# Side-chain substitutions in a minibinder against ribosomal protein bS16

A surface rich in lysine and arginine poses a chemical problem for a binder, which must accommodate flexible, well-hydrated charges while covering the nonpolar patches between them. The site examined here, on small ribosomal subunit protein bS16 from Chloroflexus aggregans, was of this kind. The binder was an acidic, three-helix protein of 64 residues.

Target sequence: MVKIRLRRTGKTKQPSYRIVVADSRSPRDGKFIETIGYYLPTRQPKVLEVNADRARYWLGVGAQPTDVVVKLLKRVNILDEQGKVVAES

Starting binder sequence: MDFAELFARASPETQKRFDIIDGAIDAAAENSGGDAHDFYTELGVLLFEELFEELKREDARRKQ

In silico complex, binder last:
Amino acid sequence: MVKIRLRRTGKTKQPSYRIVVADSRSPRDGKFIETIGYYLPTRQPKVLEVNADRARYWLGVGAQPTDVVVKLLKRVNILDEQGKVVAES
Amino acid sequence: MDFAELFARASPETQKRFDIIDGAIDAAAENSGGDAHDFYTELGVLLFEELFEELKREDARRKQ
């Protein structure tokens, strides 16, 4: 199963995250298929960047985002309130 | 102000509490696989975001 999940980069006190597409059995430092964005909650303002074309592609082929990834994708308007992919206008 | 600056200005008790909680969650994630690993990773995100907001509130009170 393919997931869209967060991968923590950095160490203690350095919480930063990549948004990656990976096999659901791959742990934190395992193989991943693609990096599609990143989330830096340490910044003010917070940094959230997602490659929308790649996100839509993987969602369209059935990749499952984790709960926080769903919230982040809604924040950048890639998913709507029902969790459906929003068409780019 | 970024987290690093706010954290450095926090009380030693707040810093210690964060270090203990962050360390425990990170260890739980490292010892877990599959869905459990993602759960602990995302719990860490949510707790960090809450701490950051708490640090901002503490700093704003000091500026009054």
């Amino acid at each position: 199963m393919v997931k869209i999940r967060l991968r923590r980069t950095g160490k203690t006190k350095q919480p930063s995250y990549r948004i990656v597409v990976a096999d659901s059995r791959s742990p934190r430092d395992g193989k991943f298929i693609e990096t599609i964005g990143y989330y830096l909650p340490t910044r003010q303002p917070k940094v959230l960047e997602v490659n929308a074309d790649r996100a839509r592609y993987w969602l369209g082929v059935g990749a499952q985002p984790t709960d926080v990834v769903v919230k982040l994708l809604k924040r950048v308007n890639i998913l709507d309130e029902q969790g459906k992919v929003v068409a780019e206008s | 102000m970024d987290f690093a600056e706010l954290f450095a200005r926090a009380s030693p008790e707040t810093q210690k509490r964060f270090d203990i909680i962050d360390g425990a969650i990170d260890a739980a994630a490292e010892n877990s696989g599959g869905d459990a690993h993602d759960f602990y990773t995302e719990l860490g995100v949510l707790l960090f975001e809450e701490l950051f907001e708490e640090l901002k509130r503490e700093d704003a009170r000091r500026k009054q």

All structures and effects on binding came from a predictive model and its assessment of the interface, and none was measured. Each trial altered the best design so far, termed the baseline, and was compared with it.

## The middle of helix 3

In trial 1, His37→Arg ranked about the same as the starting design and was not kept. The histidine, on binder helix 3, had rested against target Arg28, whereas the arginine only grazed target Arg5. The histidine's contact therefore appeared to contribute little.

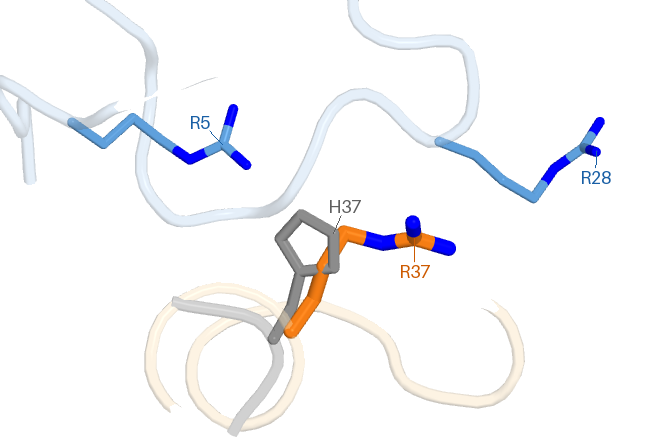
His37→Arg beside target Arg5 and Arg28, with the old side chain in gray, the new one in orange and target residues in blue. The close-ups each come from a single predicted structure, whose polar contacts are dashed; some don't hold up in repeat predictions, and the text doesn't count them.

Trial 2, Glu42→Val, was predicted to impair binding and was discarded. The glutamate had formed hydrogen bonds to target Thr66 and the backbone of target Val68, near the start of a target helix. Valine preserved the nonpolar contact with Val68 but could form neither bond. Elsewhere, binder Asp2 lost its contacts with target Arg43 and Gln44, and binder Leu46 left target Val68, while binder Asp22 met target Thr12.

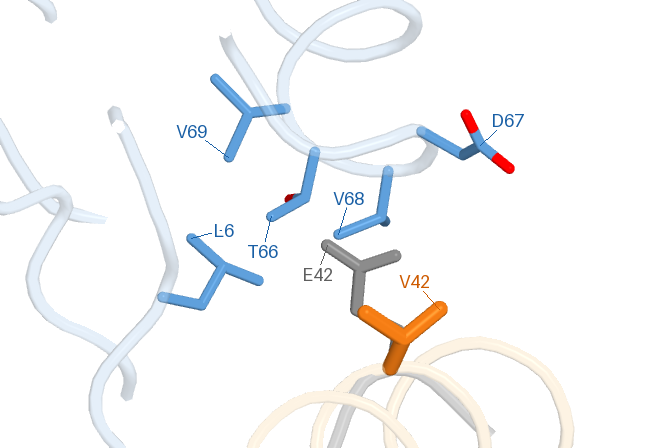
Glu42→Val with target Leu6 and Thr66 through Val69.

Predicted affinity was also lower with Glu42→Ile in trial 3, so glutamate stayed. Isoleucine likewise lay against target Val68 without the hydrogen bonds, and binder Thr41 separated from target Tyr17. New contacts, including a salt bridge from binder Glu49 to target Arg75, did not compensate. A larger hydrocarbon apparently could not replace a hydrogen-bond acceptor here.

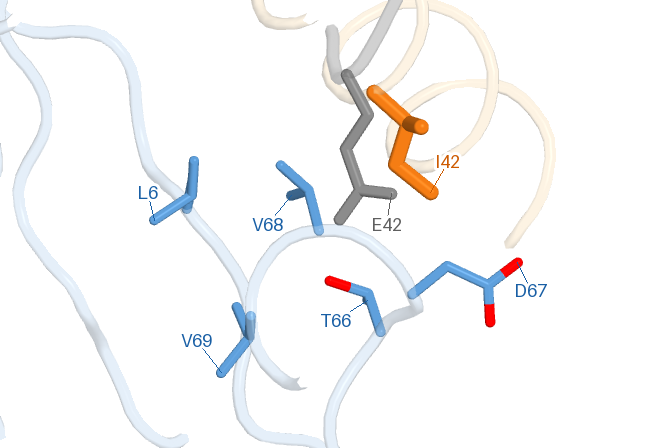
Glu42→Ile with target Leu6 and Thr66 through Val69.

## Along the target-facing side of helix 3

Trial 4 combined Phe48→Tyr with Lys63→Gln, ranked better and became the baseline. The phenylalanine had touched target Pro15, Pro41 and Thr42. Tyrosine retained Pro15 and Thr42, exchanged Pro41 for target Lys13 and formed a hydrogen bond to the Lys13 backbone. The salt bridge from binder Asp22 to target Arg8 was lost, as was the contact of binder Leu46 with target Val68.

Binder position 63, near the C terminus, made no lasting target contact with either side chain. The tyrosine hydroxyl, which added a polar anchor to an existing ring, was thus the likelier cause, although the substitutions were not tested separately.

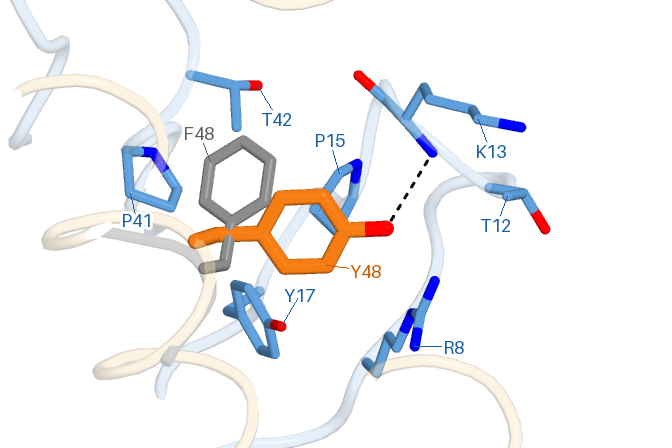
Phe48→Tyr among target residues including Lys13, Pro15, Pro41 and Thr42.

Glu42→Asp, in trial 5, was predicted to be harmless but offered no advantage and was not adopted. The shorter carboxylate kept the glutamate's contacts with target Thr66 and Val68 and added a hydrogen bond to the backbone of target Asp67. Contacts also appeared elsewhere, to target Leu6, Arg8 and Val68. Backbone NH groups at the start of a helix are natural partners for a carboxylate, which could explain why either acid served where valine and isoleucine had not.

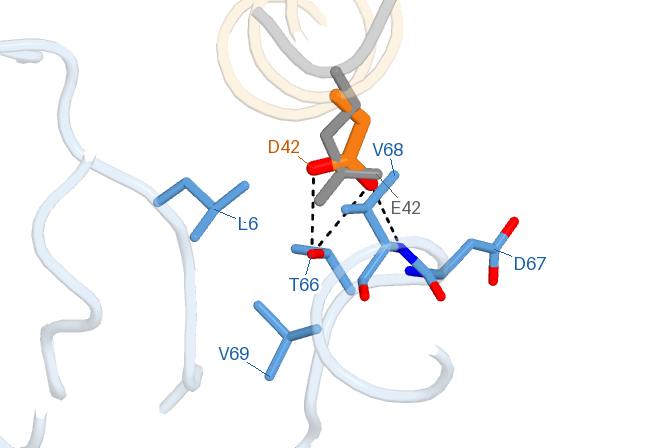
Glu42→Asp with target Leu6 and Thr66 through Val69.

In trial 6, His37→Trp together with Val45→Ile was predicted to diminish binding, and neither was retained. Tryptophan lay against target Arg5 and Arg28, where the baseline histidine had only skimmed Arg5. Valine had contacted target Tyr17 and Tyr39, and isoleucine kept the former but traded the latter for target Leu6.

Binder Thr41 and Glu49 also lost their packing against target Tyr17 and Tyr39, respectively, and the salt bridge from binder Glu53 to target Lys46 opened. Added bulk may have disturbed the seating of the helix, but neither substitution could be blamed alone.

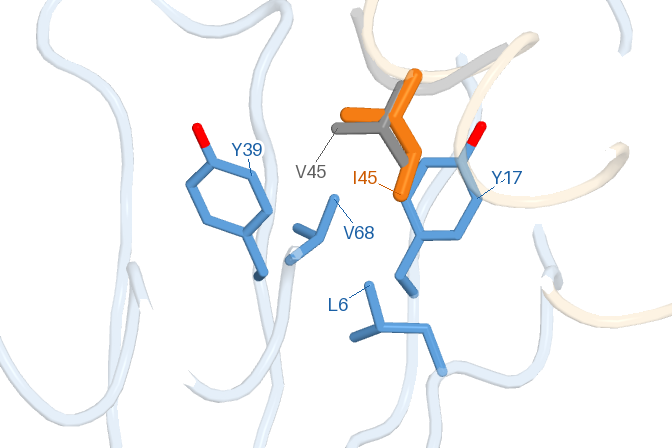
Val45→Ile with target Leu6, Tyr17, Tyr39 and Val68.

## Charged residues at both ends of the helix 3 interface

Pairing His37→Lys with Lys56→Gln in trial 7 left predicted affinity essentially unchanged, and the baseline stood. The new lysine replaced a marginal contact with target Arg5 by a salt bridge to target Asp29. The glutamine removed a positive charge from beside target Lys46 and lightly touched target Gln44. Binder Asp22 regained target Arg8, but binder Phe18 and Glu53 lost target Lys13 and Lys46, respectively. These changes may have offset one another, or each may have been small.

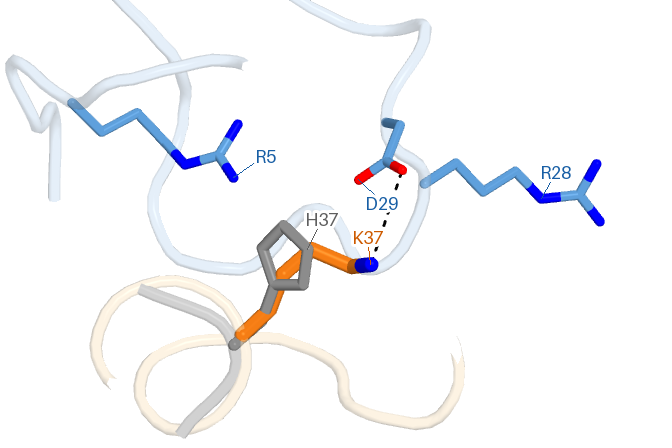
His37→Lys with target Arg5, Arg28 and Asp29.

Trial 8, Glu53→Asp, ranked level with the baseline and was not carried forward. Shortening the side chain reduced a salt bridge with target Lys46 to a glancing contact. Ion pairs at an interface rim compete with water, which may be why this one seemed dispensable.

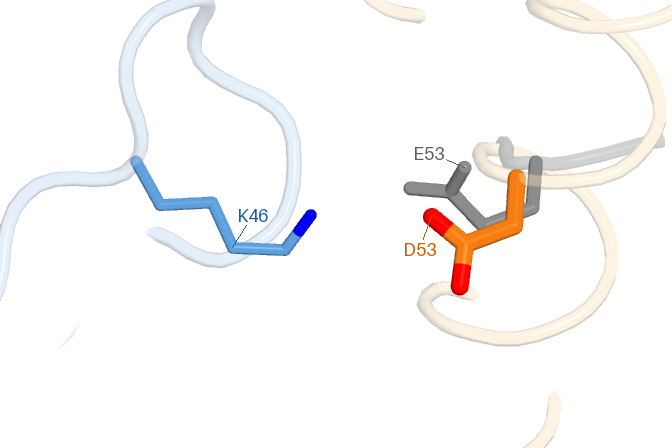
Glu53→Asp beside target Lys46.

## Helices 1 and 2 and the adjoining helix 3

Arg9→Leu was predicted to boost binding in trial 9 and entered the baseline. Neither side chain at this helix 1 position engaged the target consistently, so the contacts did not explain the gain. Removing a positive charge from the partner of a basic protein, or stabilizing the binder's fold, might have contributed.

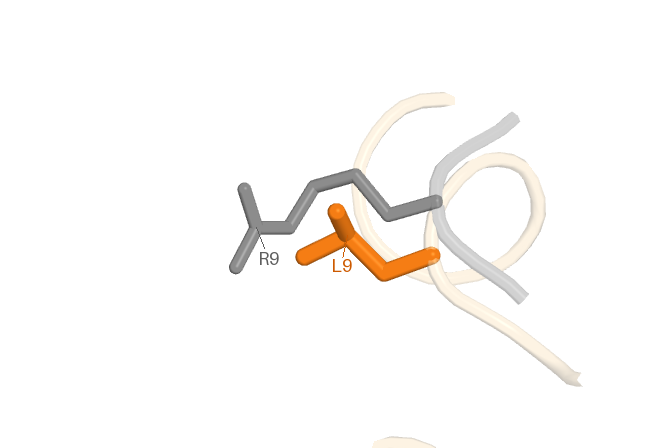
Arg9→Leu, with no target residue near enough to be drawn.

In trial 10, Glu30→Ala had no appreciable effect on predicted binding and was set aside. In the baseline, this helix 2 glutamate had no persistent partner on the target. The alanine formed a hydrogen bond to target Arg28 through its own backbone, an interaction that required no particular side chain.

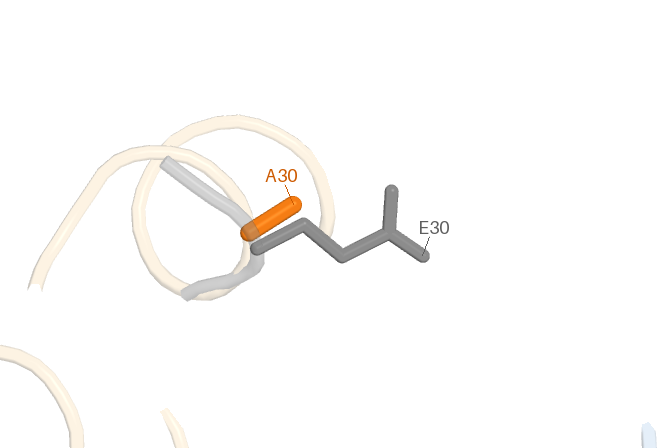
Glu30→Ala, with no target residue within drawing range.

Trial 11, Glu42→Arg, ranked worse and was rejected. Arginine formed a salt bridge with target Asp67 but gave up the hydrogen bonds to target Thr66 and Val68 and the packing against Val68. Binder Asp38 also ceased to lie against target Arg5. Together with the valine, isoleucine and aspartate variants, this suggested that the position needed a hydrogen-bond acceptor, for which a nearby ion pair was no replacement.

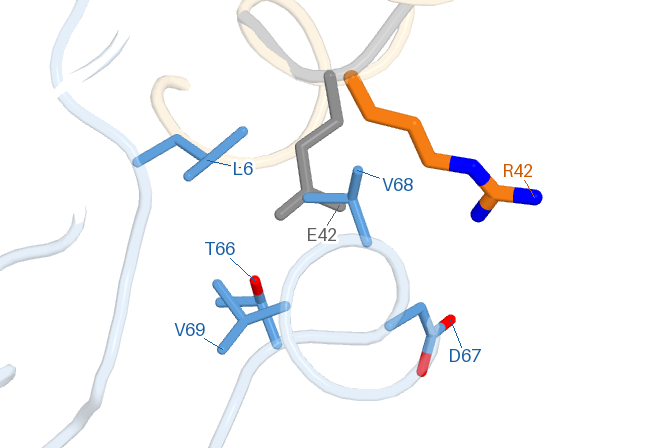
Glu42→Arg with target Leu6 and Thr66 through Val69.

Predicted affinity was higher when trial 12 combined Lys16→Arg in helix 2 with Leu47→Phe in helix 3, and both were kept. Neither position held a stable contact with the target before or after. An indirect effect on helix stability or internal packing was plausible, but it could not be assigned to either substitution.

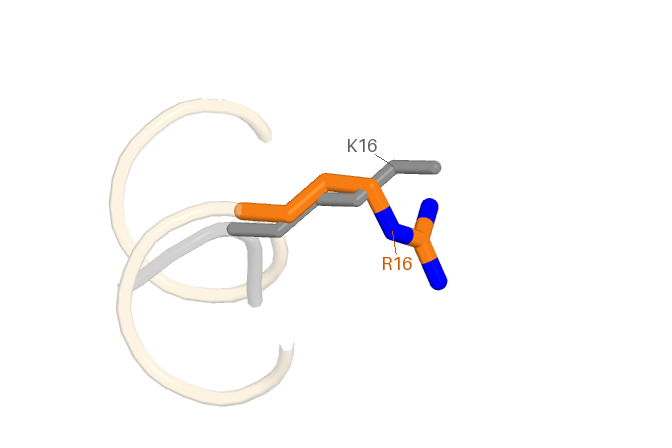
Lys16→Arg, with no target residue close enough to show.

## Binder positions around the target loops

In trial 13, Phe52→Arg was predicted to impair binding severely and was discarded. The phenylalanine, on helix 3, had rested against Thr42 and Arg43 in a target loop. Arginine instead formed hydrogen bonds to target Gln44 and the backbones of target Pro41 and Arg43, and brought its charge close to target Lys46. Binder Glu53 lost its salt bridge to that lysine, and binder Asp38 lost contact with target Thr66. The missing ring and the charge repulsion probably outweighed the new hydrogen bonds.

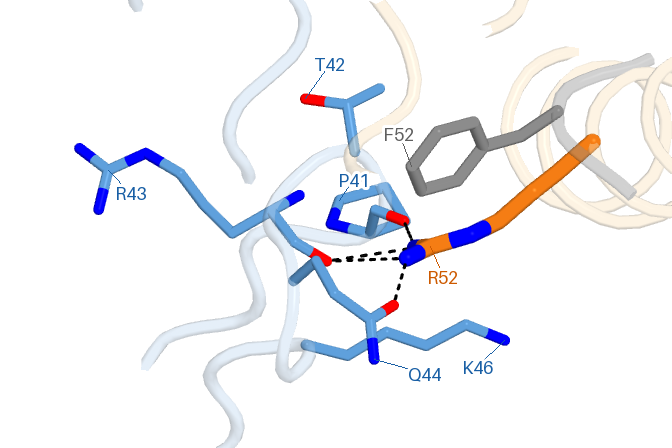
Phe52→Arg with target Pro41 through Gln44 and Lys46.

Ala4→Glu, in trial 14, was predicted to be neutral and was not retained. The helix 1 alanine had only brushed target Lys13, whereas glutamate lay against target Gln14 and formed a hydrogen bond to it. The cost of ordering and partly dehydrating a flexible side chain may have cancelled any benefit.

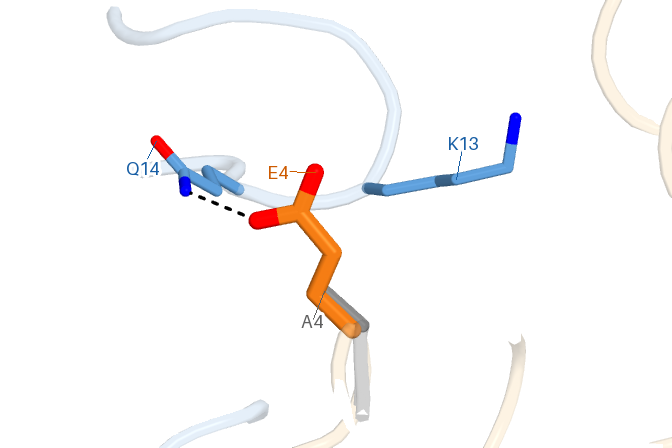
Ala4→Glu beside target Lys13 and Gln14.

Trial 15, Phe52→His, ranked about equal to the baseline, which remained in place. Histidine kept the contact with target Thr42 but not that with target Arg43, which gained a salt bridge to binder Asp2. A smaller, more polar aromatic ring thus seemed adequate against this loop.

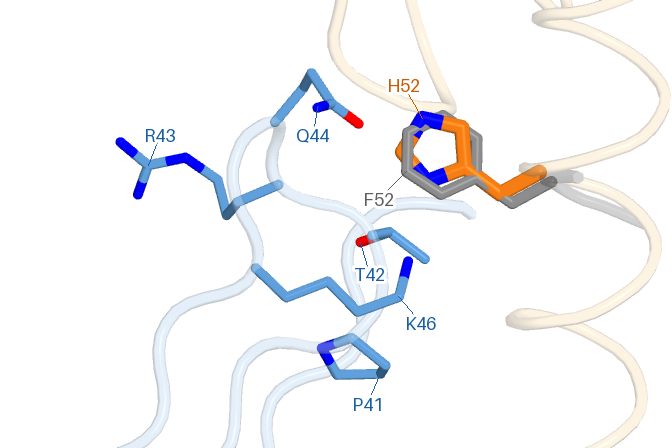
Phe52→His with target Pro41 through Gln44 and Lys46.

With Phe52→Val in trial 16, predicted affinity was far lower, and phenylalanine was retained. Like histidine, valine touched target Thr42 alone, but here the backbone hydrogen bond between binder Phe3 and target Thr42 also disappeared. A new bond from the backbone of binder Glu30 to target Arg28 did not make up the deficit. The variants at binder position 52 together implied that a flat ring mattered more than hydrophobicity alone.

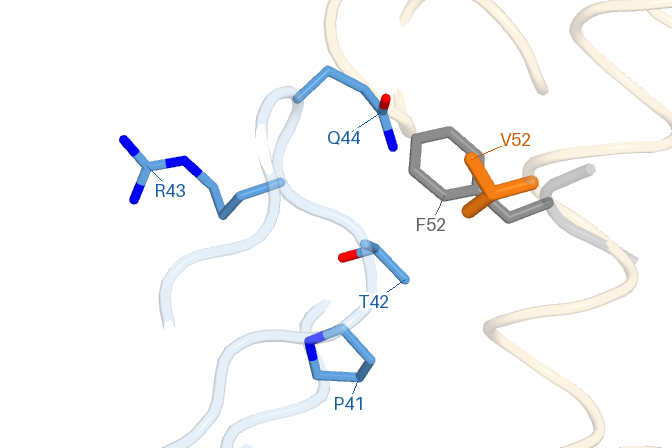
Phe52→Val with target Pro41 through Gln44.

In trial 17, Leu51→Phe was predicted to improve binding and was adopted. Neither leucine nor phenylalanine at this helix 3 position maintained contact with the target, leaving the gain without a direct explanation. The larger ring may have braced the binder near its Tyr48 and Phe52.

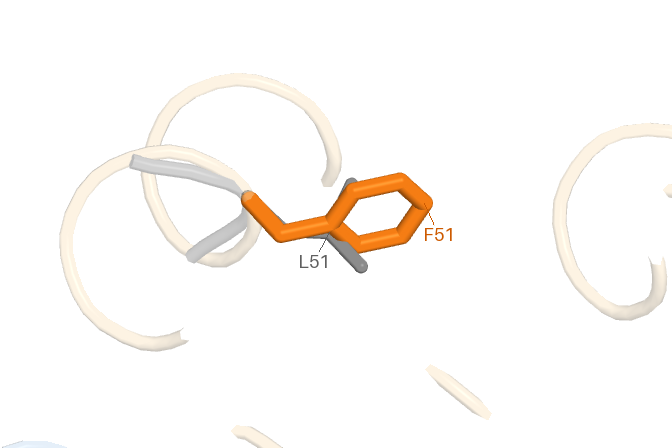
Leu51→Phe, with no target residue near enough to appear.

## The interface as a whole

The best design came from trial 17 and ranked far better than the start. It carried Arg9→Leu, Lys16→Arg, Leu47→Phe, Phe48→Tyr, Leu51→Phe and Lys63→Gln.

Final binder sequence: MDFAELFALASPETQRRFDIIDGAIDAAAENSGGDAHDFYTELGVLFYEEFFEELKREDARRQQ

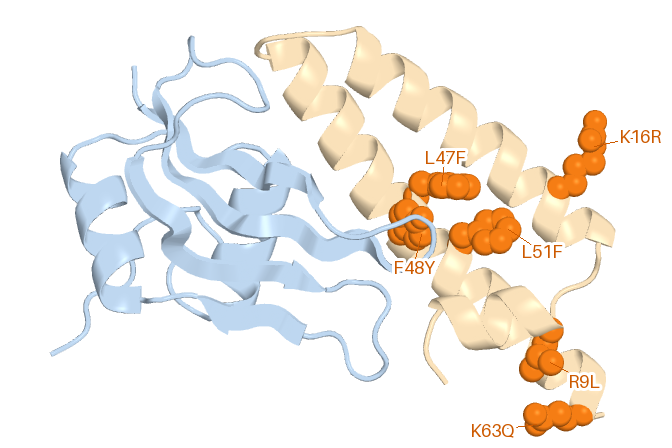
The final complex, with the target in pale blue, the binder in pale orange and side chains that differ from the start as orange spheres.

The predictions favored an interface carried by binder helix 3. They called for a carboxylate at position 42 to meet target Thr66 and the adjoining backbone, and an aromatic ring at position 52 against target Thr42. Tyrosine at binder position 48, bonded to the backbone of target Lys13, was also favored, though tested only in a pair.

In the final model, binder Thr41 and Val45 covered target Tyr17, and binder Glu49 engaged target Tyr39 and Lys71. Binder Phe3, Phe7, Phe18 and Asp19 surrounded target Lys13, while binder Asp26, Asp35 and Asp38 paired with the target's basic Arg8, Lys3 and Arg5. None of these binder positions was varied alone. Away from the target, the predictions preferred leucine at binder position 9 and phenylalanine at 51.

Extra polar contacts at binder positions 4, 30 and 37 brought no predicted gain. The predictions disfavored aliphatic or positively charged replacements at positions 42 and 52, and the combined bulk of tryptophan at 37 and isoleucine at 45.